The target was a GT2 family glycosyl transferase from Butyrivibrio.

Target sequence: MVTVFTPTYNRAYRLEQLYNSLKRQTSKDFEWIVINDGSTDNTNELFDVWLKEENDFPIIYKEVENGGKHRGINKAVQMASSDAFFIVDSDDYILDDAIEKVNRWFSQIADDDSFAAVSGLKSEPDMKPVGGYGKFEGEYVDCTNLQRHLYNLLDDKAEVYKTSILKKYPFPEFEGEKFVPESLIWDSIARDGYKIRWFNEIIYICEYLPDGLSASSDKKFMESPKGFIAYLNMLETVHDPREVDVFRLQFYQNIINTYGTDRLIEIINMANKMKEEQK

Starting binder: GKTAEEIKEEFEKIAEDFEEFREKYDNKDKYMLILAKAWQEVQKALKEDGEDPEEAAKELLEMIKEFLKKYFGDDFDYYFKILLYMLAKELDR

In silico complex, binder last:
């Protein structure tokens, strides 16, 4: 069984596409957990209708105060009844055989403690895979998320993580912040040596929307500095310190360009306080 | 664009405002304020000139190099190499 988790915020106009893709699945061996992150559109009304329909899979719907995707992931991980945790964003959908494939793939690694996940490919609607196909022999390759570049596994992929692993790696929740880079957790899992089984098969469809919700992540980082600092601190444990200093400088530059020097000083003080609290 | 003297005055003002901060923190983060400001000026130079923005950025770095040496001290080579790396990377785009 797969737990499909969908975080949603003001995406009611896209949710029907996702719901329809779940109804079309060739395998119904899944549950759908939806965390509504405080939407102000008609999301609640959609689920009022859908929860009353005769669905051939369970739907668990919960509205929470707006707090960001990372808080939704933490909550859904505790709600999940399956060890296969598949995040599907509210503006995306999955192919008709996605759940069937994920169940089959996950069964190959479920009892192997050296694995954290399986993964397929994401694609745009024209079936061009995001980041292209991986370059490896055979049906799959096994490597950590930090080694995936060795096999041309570039950009976003459709990972399905063990829920039991995600429970050991909760996202940090910083008061007043609504964003944490997901790679903080994915790369922490990889740093501890957990492998992913990567398949060259498209299971997940996404497209970039013209309404700007796919805009630069730099703005999100600047509005959630503790989350980004936590990510940089993790990166220092797995990458060349010089490469991380480049990323840190780029972030500090964005702060000074957008908010000025006083804000940068605040953020540097914040970063030092965070390091002292971790000693 | 700004003149060499105007840029120098800005960096000196930042260093004065930063003095209490430098005393409190003895790590690389205390240098990041100056480094971020230096990179900001390089980026402005890359965007302002349509004929030869690369040469303008390199001239700017040379103009402020002695200030950066004085401010970074023994750490100058490390941080200046970061600026050169970022410039080279930006020019490959």
């Amino acid at each position: 069984m797969v737990t499909v988790f969908t975080p949603t915020y003001n995406r009611a106009y896209r949710l029907e596409q996702l719901y329809n893709s779940l109804k079309r699945q060739t395998s119904k061996d899944f549950e759908w957990i939806v965390i509504n992150d405080g939407s102000t559109d008609n999301t609640n009304e959609l689920f009022d209708v859908w929860l009353k329909e005769e669905n051939d899979f369970p739907i668990i719907y919960k509205e929470v105060e707006n707090g960001g995707k990372h808080r939704g992931i933490n909550k859904a991980v505790q709600m999940a009844s399956s060890d296969a945790f598949f995040i599907v964003d509210s503006d995306d959908y999955i192919l008709d055989d996605a759940i069937e494939k994920v169940n089959r793939w996950f069964s190959q690694i479920a009892d192997d403690d050296s694995f954290a996940a399986v993964s397929g490919l994401k694609s745009e609607p024209d079936m061009k895979p995001v980041g292209g196909y991986g370059k490896f022999e055979g049906e799959y390759v096994d490597c950590t998320n930090l080694q995936r570049h060795l096999y041309n596994l570039l950009d976003d992929k459709a990972e399905v993580y063990k829920t039991s692993i995600l429970k050991k790696y909760p996202f940090p929740e910083f008061e007043g912040e609504k964003f944490v880079p997901e790679s903080l957790i994915w790369d922490s899992i990889a740093r501890d040596g957990y492998k992913i089984r990567w398949f060259n098969e498209i299971i997940y469809i996404c497209e970039y929307l013209p309404d700007g919700l796919s805009a630069s992540s730099d703005k999100k980082f600047m509005e959630s500095p503790k989350g980004f600092i936590a990510y940089l601190n993790m990166l220092e444990t797995v990458h060349d310190p010089r490469e991380v200093d480049v990323f840190r400088l780029q972030f500090y530059q964005n702060i000074i360009n957008t908010y000025g020097t006083d804000r940068l000083i605040e953020i540097i003080n914040m970063a030092n306080k965070m390091k002292e609290e971790q000693k | 664009g700004k003149t060499a003297e105007e840029i120098k005055e800005e960096f000196e003002k930042i260093a004065e405002d930063f003095e209490e901060f430098r005393e409190k923190y003895d790590n690389k983060d205390k240098y990041m304020l100056i480094l971020a400001k230096a990179w900001q000026e390089v980026q402005k130079a890359l965007k302002e000139d349509g004929e030869d923005p690369e040469e303008a950025a390199k001239e700017l770095l040379e103009m402020i190099k002695e200030f950066l040496k004085k401010y970074f001290g023994d750490d100058f080579d490390y941080y200046f190499k970061i600026l050169l790396y970022m410039l080279a990377k930006e020019l490959d785009r």

Every structure and every verdict on binding here was computed, not measured.

The first step, L83→F in the binder's helix 4, was predicted to weaken binding. L83 had no steady contact with the target, yet the variant could not be placed reliably. The contacts did not explain this, though a bulkier ring may have disturbed the binder's own packing.

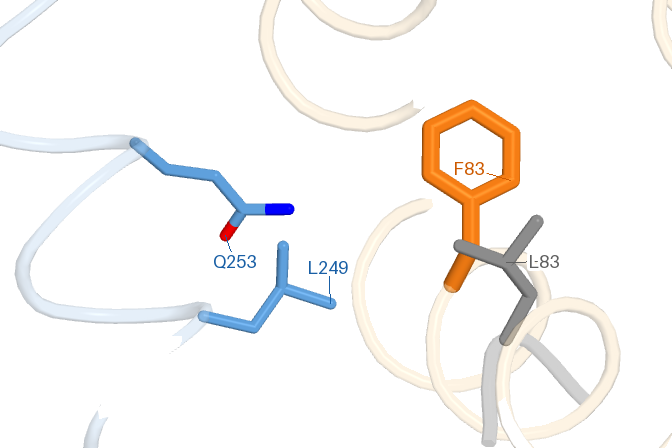
L83→F near target L249 and Q253, with the old side chain gray, the new one orange and target residues blue. The close-ups each come from a single predicted structure, whose polar contacts are dashed; the text goes by what most predictions agree on, which may be fewer bonds.

With L33→M in helix 2 and I82→M in helix 4, the design was predicted to bind more weakly. L33 had packed against target L264 and I265, while I82 only grazed the surface. No dependable pose emerged; flexible methionine may have fitted that hydrophobic patch less well than leucine.

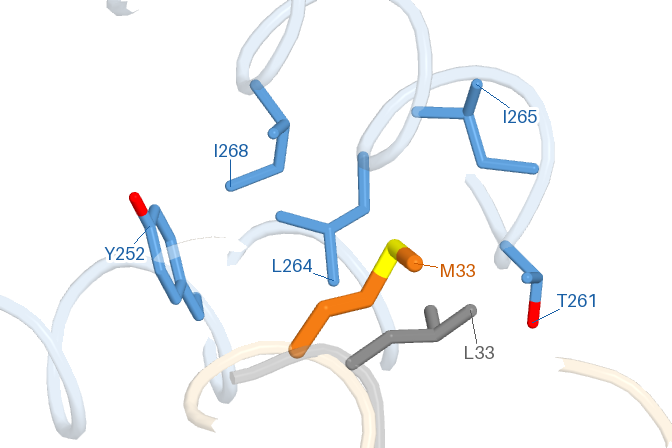
L33→M among target Y252, L264, I265 and I268.

L35→Q and Q43→S, both in helix 2, lowered the predicted affinity. L35 had rested on target L249, and Q43 had hydrogen-bonded to target Q253. The new placement was uncertain, but glutamine is a poor partner for leucine, and serine was probably too short to keep the bond.

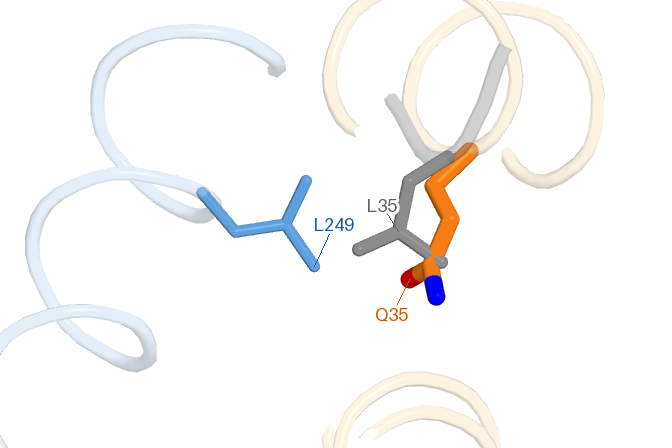
L35→Q beside target L249.

Next came D29→S in helix 2 and Y78→V in helix 4, and computed binding was weaker. D29 had touched the target only lightly, whereas Y78 had made a hydrogen bond to target D245 that valine's side chain cannot supply. Without a trustworthy pose, that loss remained only a plausible cause.

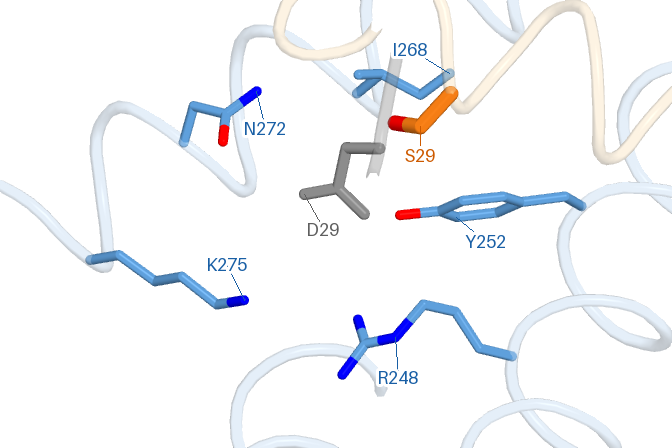
D29→S overlaid on the earlier pose, near target R248, I268 and N272.

Y85→T and K89→N in helix 4 gave a design predicted to bind more tightly, and it became the parent sequence. Y85 had packed against target V246, which threonine merely brushed, and position 89 had no steady contact before or after. Binder K81 also came close to the like-charged target R242, so the contacts offered no clear reason for the gain.

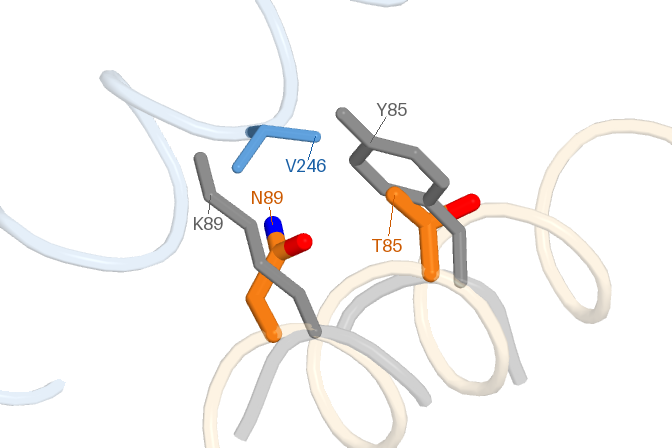
Y85→T and K89→N with target V246.

On that background, K37→R in helix 2 weakened predicted binding. The lysine had just reached target I256, and the arginine variant had no well-defined placement. The charge was unchanged, and so faint a contact explained little.

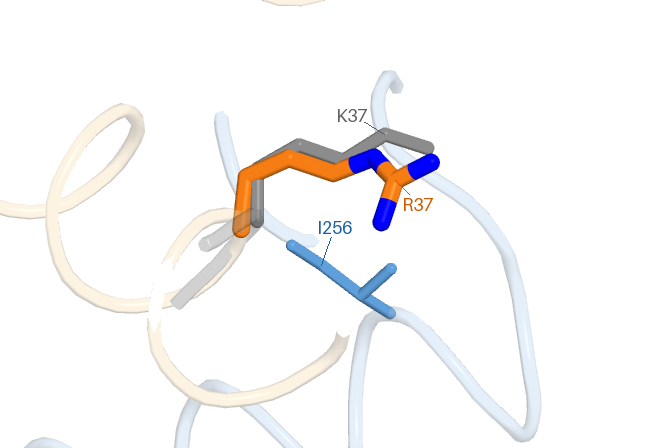
K37→R next to target I256.

Pairing Q40→N in helix 2 with I82→W made modelled binding far weaker. Q40 had hydrogen-bonded to target N257, and I82 by then lay against target R242 and D245. The complex could not be modelled with confidence; tryptophan may have crowded helix 4 off the surface, though the shorter amide could also have contributed.

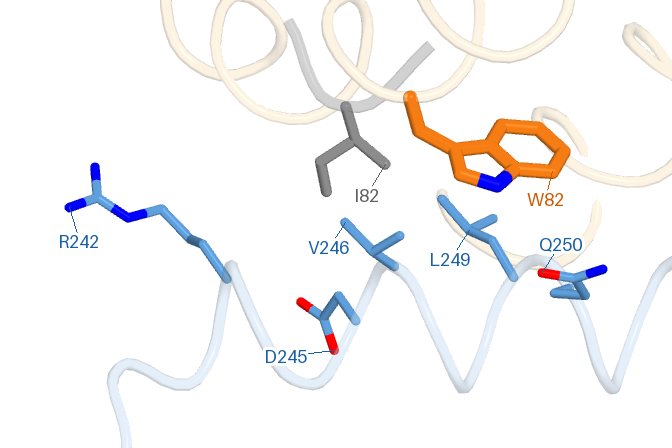
I82→W facing target R242, D245, V246 and L249.

After I82→V and M86→A in helix 4, the design was predicted to bind more tightly, and both substitutions were kept. Valine retained target R242 and D245 and added V246, while alanine gave up most of methionine's packing on target L249 and Q250. Elsewhere, binder W39 reached target L249, T85 settled on target V246, and Y78 gained a hydrogen bond to the backbone of target P241. Smaller side chains may have let the helix seat more closely.

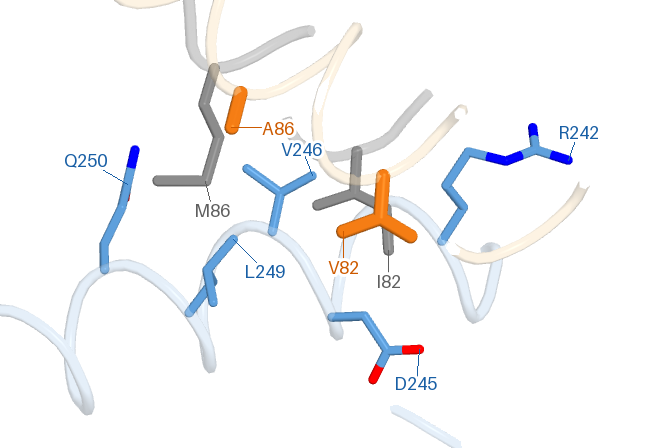
I82→V and M86→A opposite target R242, D245, V246, L249 and Q250.

Y78→F, together with R93→H at the binder's C-terminus, sharply reduced predicted affinity. Y78 had hydrogen-bonded to target D245 and the backbone of P241 and R242, while R93 only skimmed target Q250. The missing hydroxyl was the likelier culprit, although it was not removed alone and the new pose was unreliable.

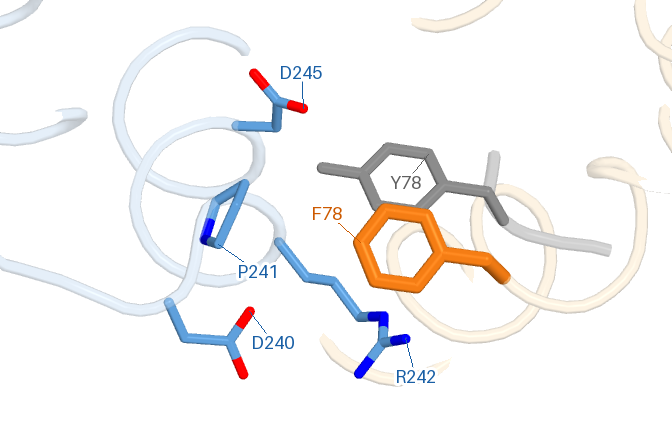
Y78→F overlaid on the earlier pose, with target P241, R242 and D245.

K24→R in helix 1 was predicted to tighten binding and joined the parent sequence. The residue itself merely traded a glancing contact with target N269 for one with I265. Binder L33, W39 and V82 gained packing on target I268, Q250 and L249, respectively. Meanwhile binder F21 and Y25 lost packing on target I265 and N272, and K28 lost a salt bridge to target E236. The benefit was probably indirect.

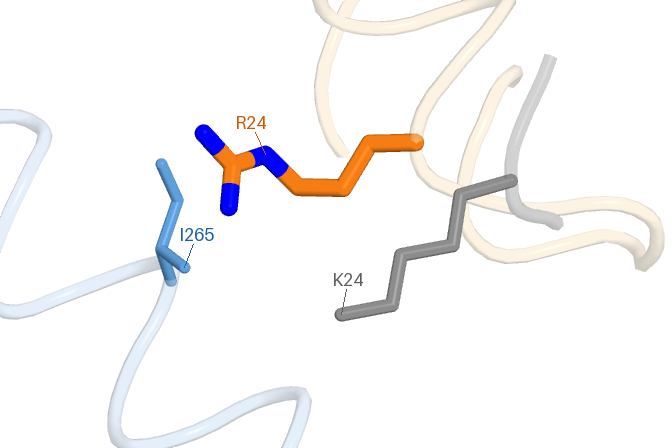
K24→R near target I265, with the old binder overlaid on the new pose.

A variant carrying Q40→F and Q43→L in helix 2 was predicted to bind much more weakly. Both glutamines had hydrogen-bonded to target N257, and Q43 also to Q253. Phenylalanine packed against target I256 and N257, but leucine found no steady partner. Neither that packing nor the return of K28's salt bridge to target E236 seemed to repay the lost hydrogen bonds.

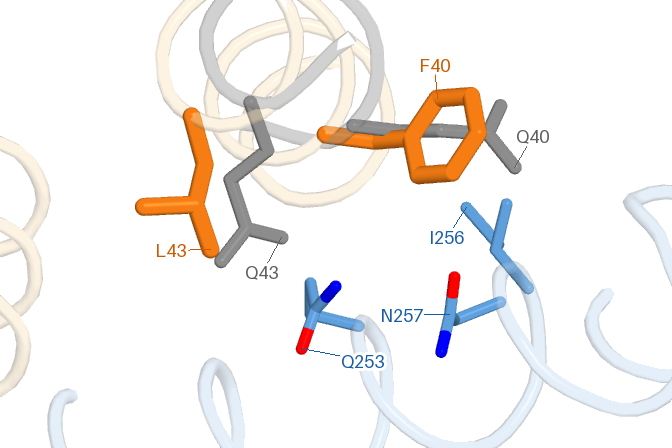
Q40→F and Q43→L across from target Q253, I256 and N257.

R24→V in helix 1 and A36→E in helix 2 brought a large drop in expected affinity. R24 had hardly touched target I265, but A36 had sat against target Y252. No convincing pose was found, perhaps because a long, charged glutamate could not fit where a methyl group had met the ring.

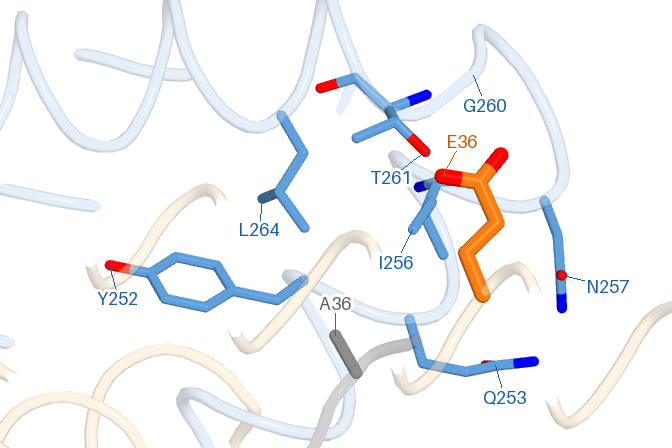
A36→E overlaid on the earlier pose, amid target Y252, Q253 and I256.

The step combining Y25→L, in the loop after helix 1, with V82→L left predicted binding far weaker. Y25 had packed on target I268 and hydrogen-bonded to N269; leucine scarcely reached either. L82 kept valine's partners, but binder K81 and T85 lost their packing on target R242 and V246. Either the lost loop anchor or the extra bulk under helix 4 could have been responsible.

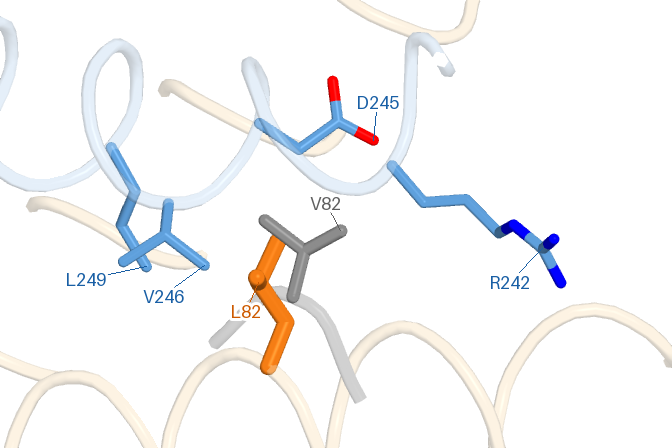
V82→L against target R242, D245, V246 and L249.

With Y25→S in that loop and K81→L in helix 4, the binder was predicted to bind far more weakly. Serine was unlikely to reproduce tyrosine's contacts with target I268 and N269, while leucine removed a positive charge beside target R242. The pose was uncertain, but a second large loss involving Y25 suggested that this tyrosine mattered.

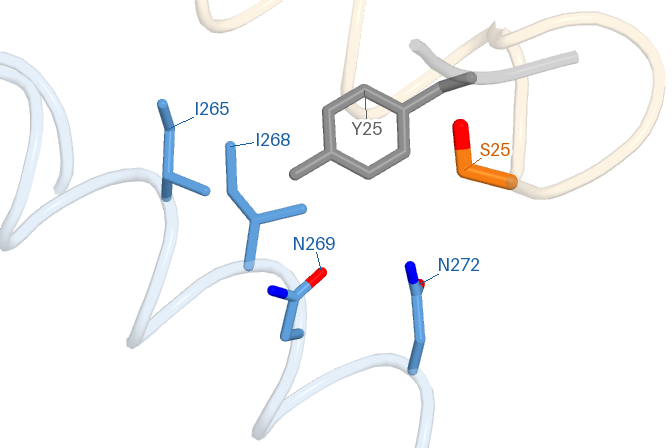
Y25→S near target I265, I268, N269 and N272.

W39→T in helix 2 and K81→Y raised the predicted affinity, and both were carried forward. Tryptophan had covered target L249, Q250 and Q253, of which threonine kept only Q253. Y81 packed on target R242 as lysine had, but without the charge repulsion. Binder A36 and A86 gained packing on target I256 and L249, and N89 formed a hydrogen bond to target Q250. Charge relief and a closer fit may both have helped.

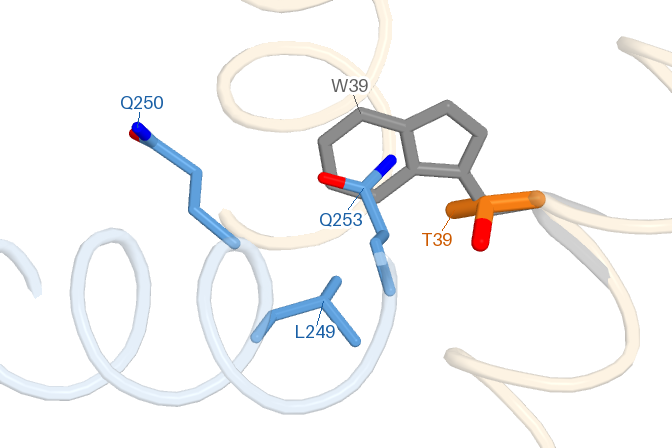
W39→T beside target L249, Q250 and Q253.

D26→M, in the loop before helix 2, was then combined with Q40→N, and computed binding weakened greatly. Position 26 had no steady contact in either form. In the parent sequence, Q40 packed on target I256 and hydrogen-bonded to its backbone; asparagine bonded instead to target Q253 and N257. Binder L33 lost target I265 and I268, and A36 lost I256, suggesting that helix 2 had shifted.

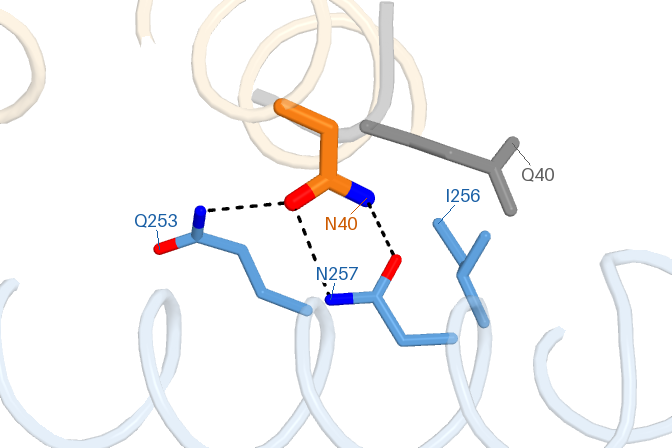
Q40→N with target Q253, I256 and N257.

K37→M with Q40→N, both in helix 2, was predicted to weaken binding. Methionine only grazed target I256, on which lysine had packed, and N40 touched I256 without the backbone hydrogen bond. Binder L33 lost target I265, and Q43 lost its bond to target N257. Every variant containing Q40→N had fared worse, which pointed to a need for glutamine's reach, although the substitution was never isolated.

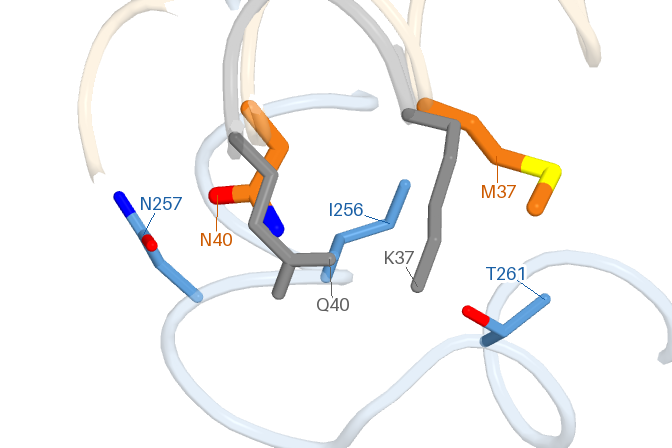
K37→M and Q40→N near target I256, N257 and T261.

The best design carried K24→R, W39→T, K81→Y, I82→V, Y85→T, M86→A and K89→N, and was predicted to bind far more tightly than the starting binder, with a confidently modelled interface.

Final binder: GKTAEEIKEEFEKIAEDFEEFRERYDNKDKYMLILAKATQEVQKALKEDGEDPEEAAKELLEMIKEFLKKYFGDDFDYYFYVLLTALANELDR

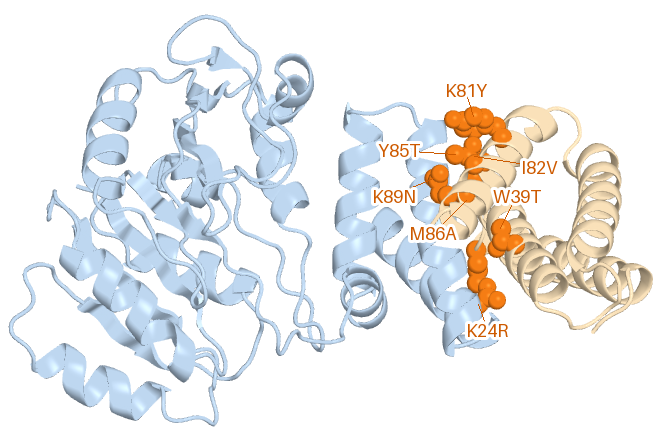
The whole final complex, with the target pale blue, the binder pale orange and side chains that differ from the start as orange spheres.

The predictions favored a binder that covered the target's hydrophobic strip of L249, Y252, I256, L264, I265 and I268 with nonpolar helix 2 residues: M32, L33, L35 and a small A36. Around that core they favored polar side chains with enough reach. Glutamines at binder positions 40 and 43 bonded to the target's I256 backbone and N257, and binder K28 paired with target E236 and D245. Tyrosines at 25 and 78 combined packing with hydrogen bonds, the first at target I268 and N269, the second at target P241, R242 and D245.

Along helix 4, the preferred combination was compact V82, T85 and A86 over target V246 and L249, an uncharged Y81 against target R242, and N89 bonding to target Q250, accompanied by a small T39 on helix 2. Most of this evidence came from paired substitutions, so individual roles remained inferences. With that caveat, the predictions argued against bulk at binder positions 82 and 83, a large charged residue at 36, replacing K37 or either anchoring tyrosine, and exchanging the two glutamines for shorter or nonpolar side chains.